# Mutating an antibody Fv against a bacterial N-acetyltransferase domain protein

A tryptophan on one of the target's helices was the landmark of this site, with side chains from both antibody chains gathered around it. The target was a bacterial N-acetyltransferase domain-containing protein.

Target sequence: MQTIITTARQSFMLRKAKAQDLPDVLDIFDGVVEWLVSIGNAQQWGEVPWSTSARQIDRVSEALALPDAWVVETQDGSVCAAIVMGDAMPYVPLAAQPECYVRLLIVKRGQQYKGIGRQLLAFADQQAKEKGIHHLRLDCYAGGNGNLVKFYQSCGYQSTLSFNDEGWSGQVLERNLG

Starting Fv: VH: QVQLQQSDAELVKPGASVKISCKASGYPFIYLRIHWAKQKPEQGLEWIGYIKAAKDNTKYNEKFKGKATLTADKSSSTAYMQLNSLTSEDSAVYFCKRGTLAHWGQGTTLTVSS VL: DIQMTQSPASLSVSVGETVTITCRASENIYDYLAWYQQKQGKSPQLLVYAADDLFDGVPSRFSGSGSGTQYSLKINSLQSEDFGSYYCQHYDEDSSTFGGGTRLEIK

Modelled complex:
Amino acid sequence: MQTIITTARQSFMLRKAKAQDLPDVLDIFDGVVEWLVSIGNAQQWGEVPWSTSARQIDRVSEALALPDAWVVETQDGSVCAAIVMGDAMPYVPLAAQPECYVRLLIVKRGQQYKGIGRQLLAFADQQAKEKGIHHLRLDCYAGGNGNLVKFYQSCGYQSTLSFNDEGWSGQVLERNLG
Amino acid sequence: QVQLQQSDAELVKPGASVKISCKASGYPFIYLRIHWAKQKPEQGLEWIGYIKAAKDNTKYNEKFKGKATLTADKSSSTAYMQLNSLTSEDSAVYFCKRGTLAHWGQGTTLTVSS
Amino acid sequence: DIQMTQSPASLSVSVGETVTITCRASENIYDYLAWYQQKQGKSPQLLVYAADDLFDGVPSRFSGSGSGTQYSLKINSLQSEDFGSYYCQHYDEDSSTFGGGTRLEIK
Repeated sequence: MQTIITTARQSFMLRKAKAQDLPDVLDIFDGVVEWLVSIGNAQQWGEVPWSTSARQIDRVSEALALPDAWVVETQDGSVCAAIVMGDAMPYVPLAAQPECYVRLLIVKRGQQYKGIGRQLLAFADQQAKEKGIHHLRLDCYAGGNGNLVKFYQSCGYQSTLSFNDEGWSGQVLERNLG
Repeated sequence: QVQLQQSDAELVKPGASVKISCKASGYPFIYLRIHWAKQKPEQGLEWIGYIKAAKDNTKYNEKFKGKATLTADKSSSTAYMQLNSLTSEDSAVYFCKRGTLAHWGQGTTLTVSS
Repeated sequence: DIQMTQSPASLSVSVGETVTITCRASENIYDYLAWYQQKQGKSPQLLVYAADDLFDGVPSRFSGSGSGTQYSLKINSLQSEDFGSYYCQHYDEDSSTFGGGTRLEIK
């Protein structure tokens, strides 16, 4: 299944993830780590590239192997974003109702990629609706200026549970579809 | 503590080349970009390019292609910028910086004396 | 190629006043804009990134705003240590463009 998504600057192809996408997806994480460090934030994802960490490589590889893992391709075939839906993370309390949990959402840094995250969350809504699911959840880093929480709120998510995992500040958010 | 220590001021003649160094400490040097910028009082700041030392990935501002060459020495955690065929227009303060925005070196003043 | 037009080029003000500096981009830059302060003889220091995100440790009297092609840096209740030069920067993953700068001088 392939779908075209469009930002103000260009169009992209959304497709199912493949195992061979792992290096490209890790490169996206590495670029975000570099960006976070450049703004003084080593708290969210450290300051060492994830592509040099066996643990982080395994976590991303396992996420991309899930049935509902998707990547966004540029016109030249490189991967610039990924989204993975599935069951809630083990550290998040069980939902009282059927849900679609966004386990991973990552977008390459750059002006040409602005807006892809919002469109991927809209895609998650559509995938949930096709399965008869009307409740979505996710969690994100809640520290710094709260920019990730604000982003998800702007996409129709509401904050529910805050948590702290050994100093890592986290926020669970949820969205109900009508 | 992240530190970027640049080499001392240089006084050189037109037509020569110069190599400015930027020694990094306090972070994993080879994995993060080192950017370079030029500052003249009349022209403000200009981005020159970057190097990412792990695979020697470079990117240059088109204006500085052929003028600047960016290299790095992984073992000494030092980035270098070589400027070729110097003219008085190359007289400026040159900065290195870690990443896109924060953590600048102290600057290296280059004077090209005719 | 994106061009940044910064204004004013210089500004003479007193301690305690409110100052606004503007940058206009030749096209939409999607909030990929930073502001720097530079004291004479020193390197630039980051104040704001992503148009309105205050860098850690920067006093709250500094704020960024704007979107699209027009962006501003505001300094409320100017302090004596705020005099110097200010630069905006459009940044992208593979390139960077600076505004021409604003010299903020004591009246």

All structures and changes in binding described here were computed, and none was measured. H: and L: mark the antibody's heavy and light chains, numbered sequentially along each, and residues without a prefix belong to the target.

In the starting model, that tryptophan, W35, touched H:L101, L:Y49 and L:Y91. Its neighbor E34 formed a salt bridge with H:R33, while the light chain also reached a basic patch around R9 and K114. Each candidate was made from the best design so far and compared with it.

## H:T100S/H:L101R

Predicted binding was weaker with H:T100S/H:L101R. In CDR-H3, H:T100 had grazed S38 and H:L101 had rested against W35. The candidate could not be placed reliably, so its contacts were unknown, but a charged arginine may have suited the indole ring less well than leucine. The starting design stayed.

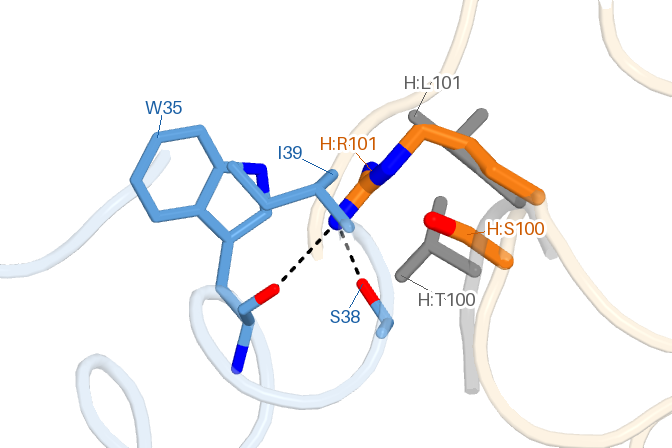
H:T100S/H:L101R near W35, S38 and I39, with old side chains in gray, new ones in orange and target residues in blue. In every panel, a dashed line is a polar contact in that particular model; the description keeps to bonds found in a majority of the models.

## H:R33K/H:A102S

H:R33K/H:A102S was predicted to diminish binding. H:R33 in CDR-H1 had held E34 through a salt bridge and a backbone hydrogen bond, and H:A102 had bonded to S38, backbone to backbone. No dependable pose emerged, and both mutations were dropped. Lysine keeps the charge but lacks arginine's flat guanidinium, which might matter against a carboxylate.

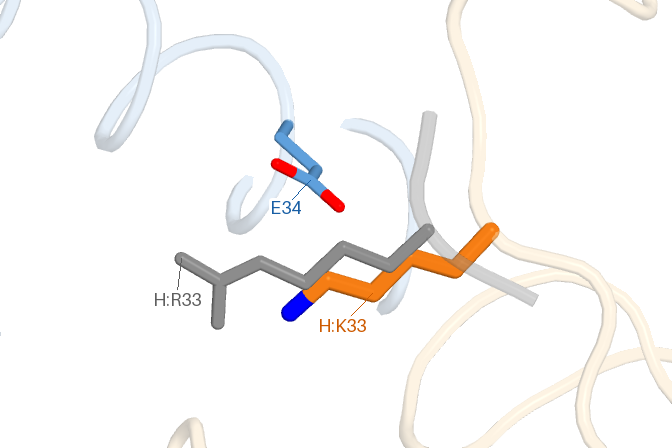
H:R33K beside E34.

## H:L32F/H:A54L

A large predicted gain came with H:L32F/H:A54L. In CDR-H1, H:L32 had touched only E34, whereas phenylalanine also reached V37, plausibly burying more of the helix face. Position H:54 in CDR-H2 had no lasting contact before or after, though nearby H:K52 gained a salt bridge to E34. The ring offered the most direct explanation, but the mutations were not tested separately. Both were carried forward.

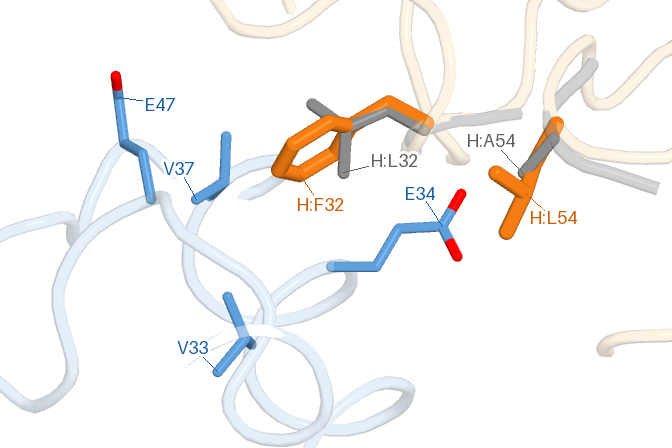
H:L32F/H:A54L with V33, E34, V37 and E47.

## H:K52Y/L:F55A

H:K52Y/L:F55A was computed to be unfavorable. Tyrosine gave up the salt bridge to E34 and only brushed D30, while alanine in CDR-L2 lost the hydrophobic contact that L:F55 had made with I39. The bond from H:A102 to S38 also disappeared. New salt bridges from H:K55 to D27 and D30, and contact between H:Y31 and V48, apparently did not compensate. Neither mutation was kept.

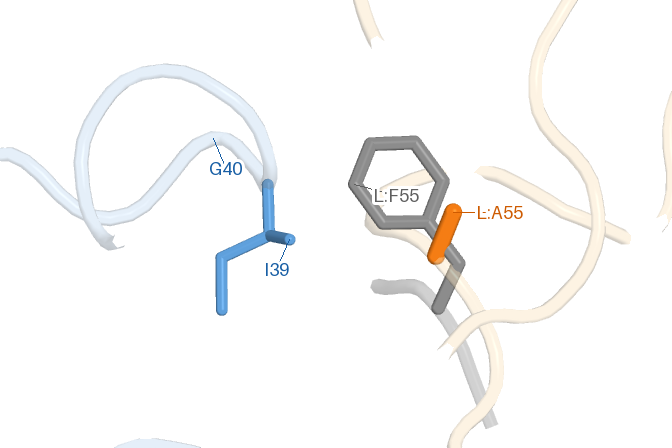
L:F55A next to I39 and G40.

## H:P28E/H:Y31Q

The pair H:P28E/H:Y31Q gave a predicted loss and was set aside. H:Y31 had lain against P49 and T52, but glutamine retained only P49. Position H:28 remained at the fringe of E47, now bringing a like charge near it. Less packing or some repulsion could have been responsible, despite a new hydrogen bond from L:Y49 to N145.

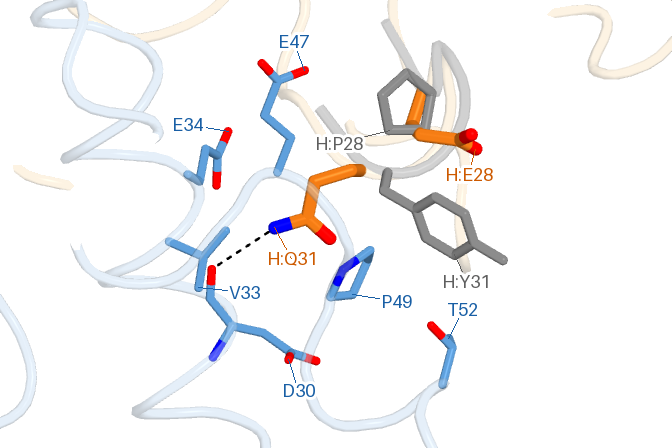
H:P28E/H:Y31Q among D30, V33, E34, E47, P49 and T52.

## H:R33M/H:K52L

With H:R33M/H:K52L, predicted binding was far weaker. Both original residues had formed salt bridges with E34, and neither replacement carried a charge. The candidate had no trustworthy placement and was discarded. Removing both partners of an acidic side chain was a likely cause.

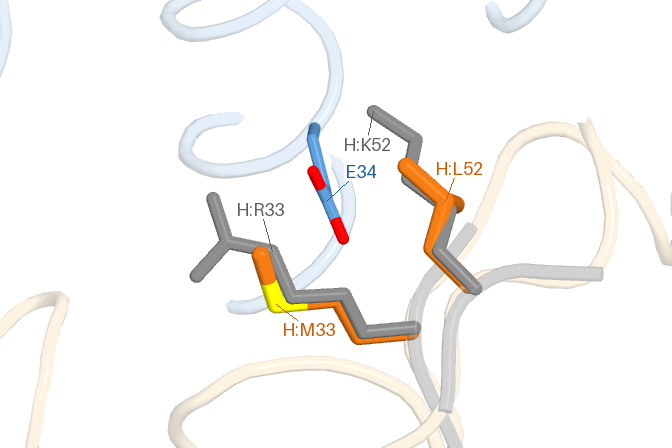
H:R33M/H:K52L at E34, with the candidate overlaid on the earlier design's pose.

## H:T100M/H:L101V

H:T100M/H:L101V was predicted to boost binding. Valine preserved leucine's contact with W35, while methionine made no steady contact where threonine had skimmed S38. H:R98 gained a hydrogen bond to the V37 backbone, but the backbone bonds linking H:A102 to S38 and L:Y30 to K114 were lost.

These exchanges did not clearly explain the gain. Together with the earlier arginine, they suggested that H:101 should stay nonpolar. This became the best design so far.

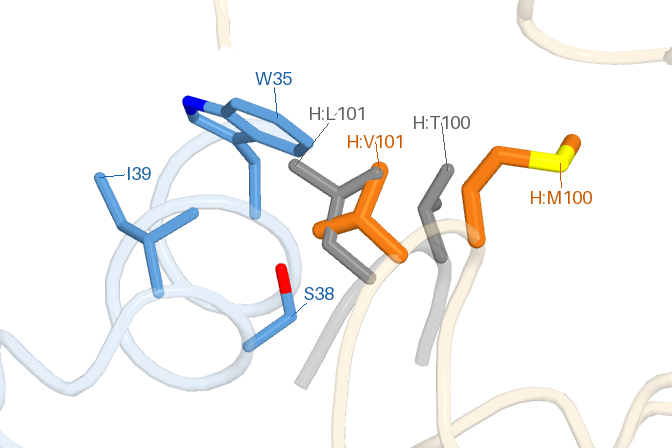
H:T100M/H:L101V near W35, S38 and I39.

## L:E27Q/L:E93F

L:E27Q/L:E93F produced a large predicted loss and was not retained. L:E93 in CDR-L3 had formed a salt bridge with R109, whereas L:E27 in CDR-L1 had only marginal contact with R9 at this stage. The new pose was too uncertain to read, but taking negative charge away from a basic surface was a plausible cost.

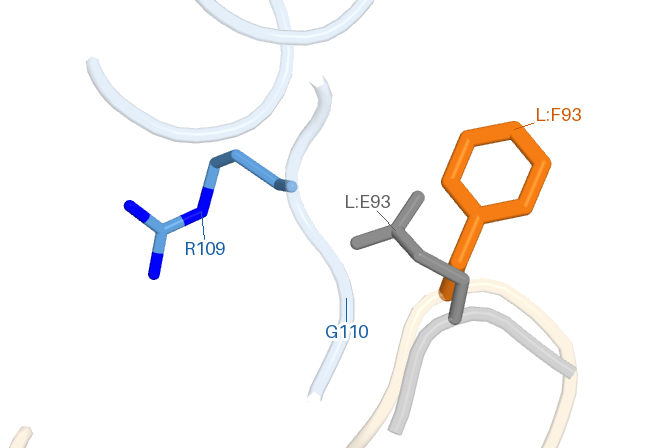
L:E93F beside R109 and G110.

## H:Y31F/L:Y30R

The combination H:Y31F/L:Y30R was computed to be strongly unfavorable. H:Y31 had covered P49 and T52, and L:Y30 had nestled against R9, Q111 and K114. Phenylalanine removed only a hydroxyl, while arginine brought positive charge toward basic residues. That made L:Y30R the likelier culprit, although no reliable pose supported the inference. Both tyrosines stayed.

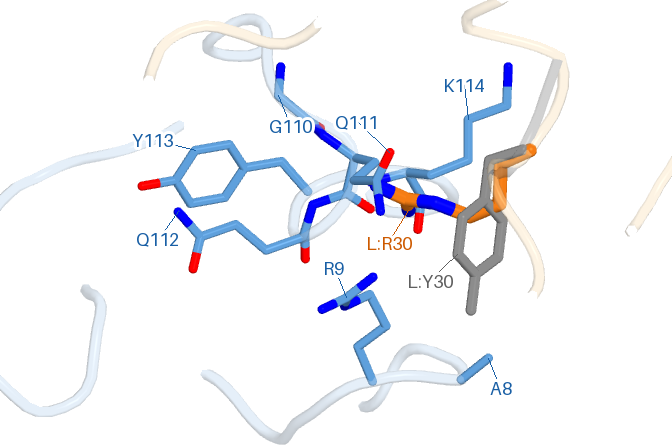
L:Y30R overlaid on the earlier design's pose, near A8, R9 and the stretch from G110 to K114.

## H:P28A/L:F55D

H:P28A/L:F55D was predicted to be very harmful and was dropped. H:P28 had scarcely reached E47, while L:F55 had leaned on I39. The model could not settle on a placement. Aspartate is a poor partner for isoleucine, and, like alanine earlier, it may have left that hydrophobic side chain uncovered.

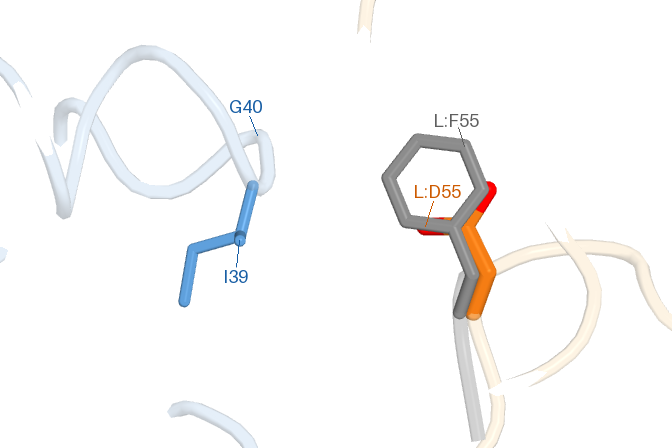
L:F55D by I39 and G40, superposed on the earlier design's pose.

## L:Y49E/L:D92E

Predicted binding became much weaker with L:Y49E/L:D92E. The framework residue L:Y49 had spanned W35 and I39, and L:D92 in CDR-L3 had hydrogen-bonded to the Q111 backbone. With the new pose unresolved, either a charge against the hydrophobic patch or an overlong acid at Q111 could have been to blame. Neither mutation went forward.

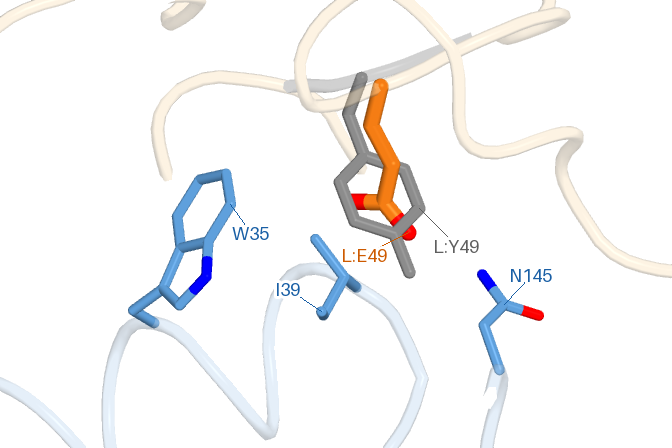
L:Y49E with W35, I39 and N145, placed on the earlier design's pose.

## L:D92S/L:E93S

For L:D92S/L:E93S, the result was a large predicted loss. The original CDR-L3 acids had engaged the Q111 backbone and the R109 side chain. Serine is short and neutral, so it probably could not reproduce those interactions, though the pose was too doubtful to tell. The acids were retained.

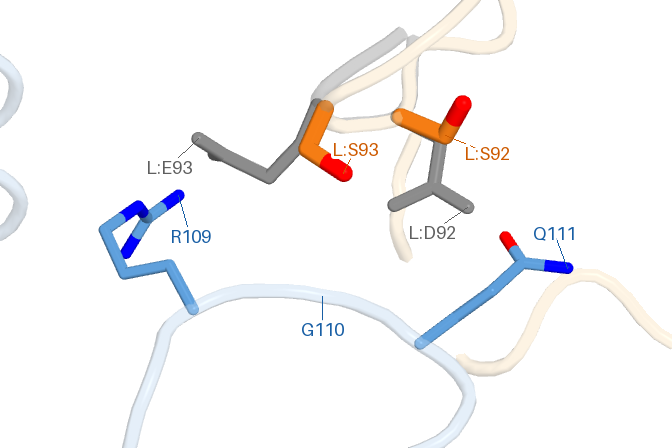
L:D92S/L:E93S near R109, G110 and Q111, overlaid on the earlier design's pose.

## H:R98W/L:E93L

H:R98W/L:E93L was predicted to diminish binding sharply and was rejected. Tryptophan in CDR-H3 lay against V37 and S38 in place of arginine's hydrogen bond to the V37 backbone. Leucine lost touch with R109 altogether, while L:Y32 gained contact with K114. Phenylalanine, serine and leucine at L:93 had now all accompanied large predicted losses, which pointed toward the salt bridge, although each came with another mutation.

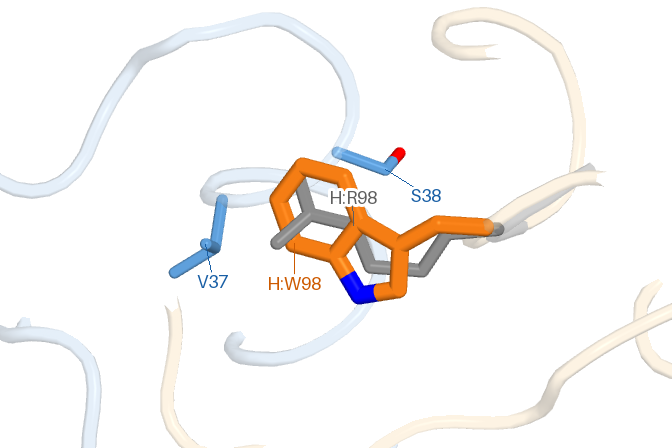
H:R98W against V37 and S38.

## H:F32G/L:Y32E

Predicted binding was weaker for H:F32G/L:Y32E. Glycine lost V37 and hardly reached E34. In CDR-L1, glutamate exchanged tyrosine's contacts with G110 and Q111, including a hydrogen bond to the G110 backbone, for salt bridges to R109 and K114.

L:I29 gained a backbone hydrogen bond to Q111, but H:K52 released E34, H:R98 released V37, and L:Y49 left W35. Losing the phenylalanine may have loosened the hold on the helix. The pair was not kept.

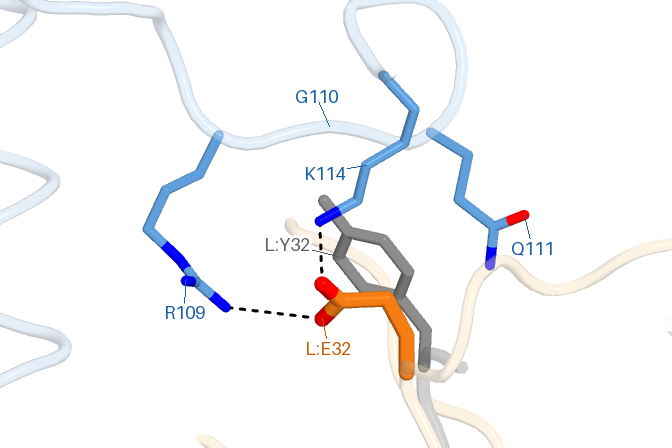
L:Y32E among R109, G110, Q111 and K114.

## H:A53L/L:Y32E

Predicted binding was stronger with H:A53L/L:Y32E, and both mutations were kept. Glutamate again traded tyrosine's contacts for salt bridges to R109 and K114, this time with H:F32 present. Position H:53 in CDR-H2 had no steady contact as either residue, but its surroundings shifted. H:L54 reached P49, H:K52 switched from E34 to D27, H:Y31 exchanged T52 for V48, and H:R98 lost its bond to V37.

Charge matching and an indirect effect on CDR-H2 could both have contributed. The contrast with the preceding candidate suggested that the glycine had been the liability there.

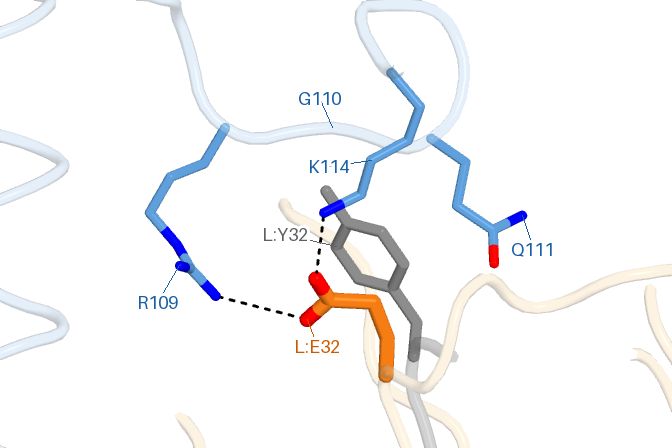
L:Y32E facing R109, G110, Q111 and K114.

## The resulting design

The best design overall carried H:L32F/H:A53L/H:A54L/H:T100M/H:L101V/L:Y32E. Its predicted binding was far stronger than that of the starting Fv, and its interface was modelled with confidence.

Final Fv: VH: QVQLQQSDAELVKPGASVKISCKASGYPFIYFRIHWAKQKPEQGLEWIGYIKLLKDNTKYNEKFKGKATLTADKSSSTAYMQLNSLTSEDSAVYFCKRGMVAHWGQGTTLTVSS VL: DIQMTQSPASLSVSVGETVTITCRASENIYDELAWYQQKQGKSPQLLVYAADDLFDGVPSRFSGSGSGTQYSLKINSLQSEDFGSYYCQHYDEDSSTFGGGTRLEIK

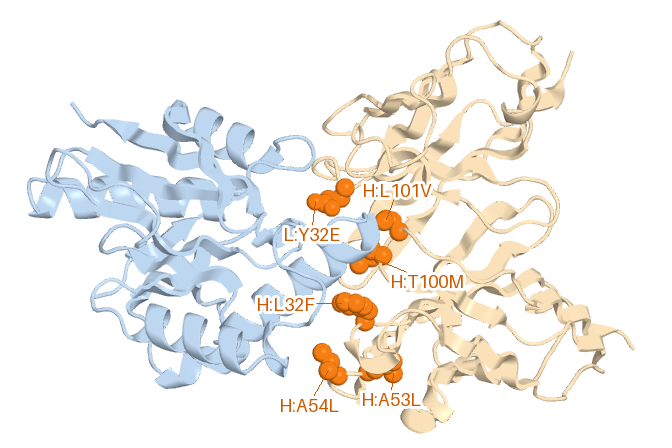
The whole final complex, with the target in pale blue, the binder in pale orange and side chains that differ from the start as orange spheres.

## What this target wants from a binder

The predictions favored nonpolar and aromatic cover around W35 and I39, supplied in the final model by H:M100, H:V101, L:Y49, L:F55 and L:Y91. They also favored an aromatic ring at H:32 across V33, E34 and V37, with H:Y31 and H:L54 beside P49.

The acidic side of the site appeared to prefer positive partners: arginine at H:33 for E34, and lysines at H:52 and H:55 for D27. The basic side appeared to prefer acids, with L:E93 at R109, L:E32 between R109 and K114, and L:E27 near R9. L:D92 and L:H90 hydrogen-bonded to Q111, with L:Y30 alongside.

The predictions argued against putting charges on the W35 and I39 patch, shrinking H:F32 or L:F55, replacing H:R33 or L:E93, and adding positive charge near R9 and K114. Because every mutation came with a partner, these preferences for individual positions remained inferences.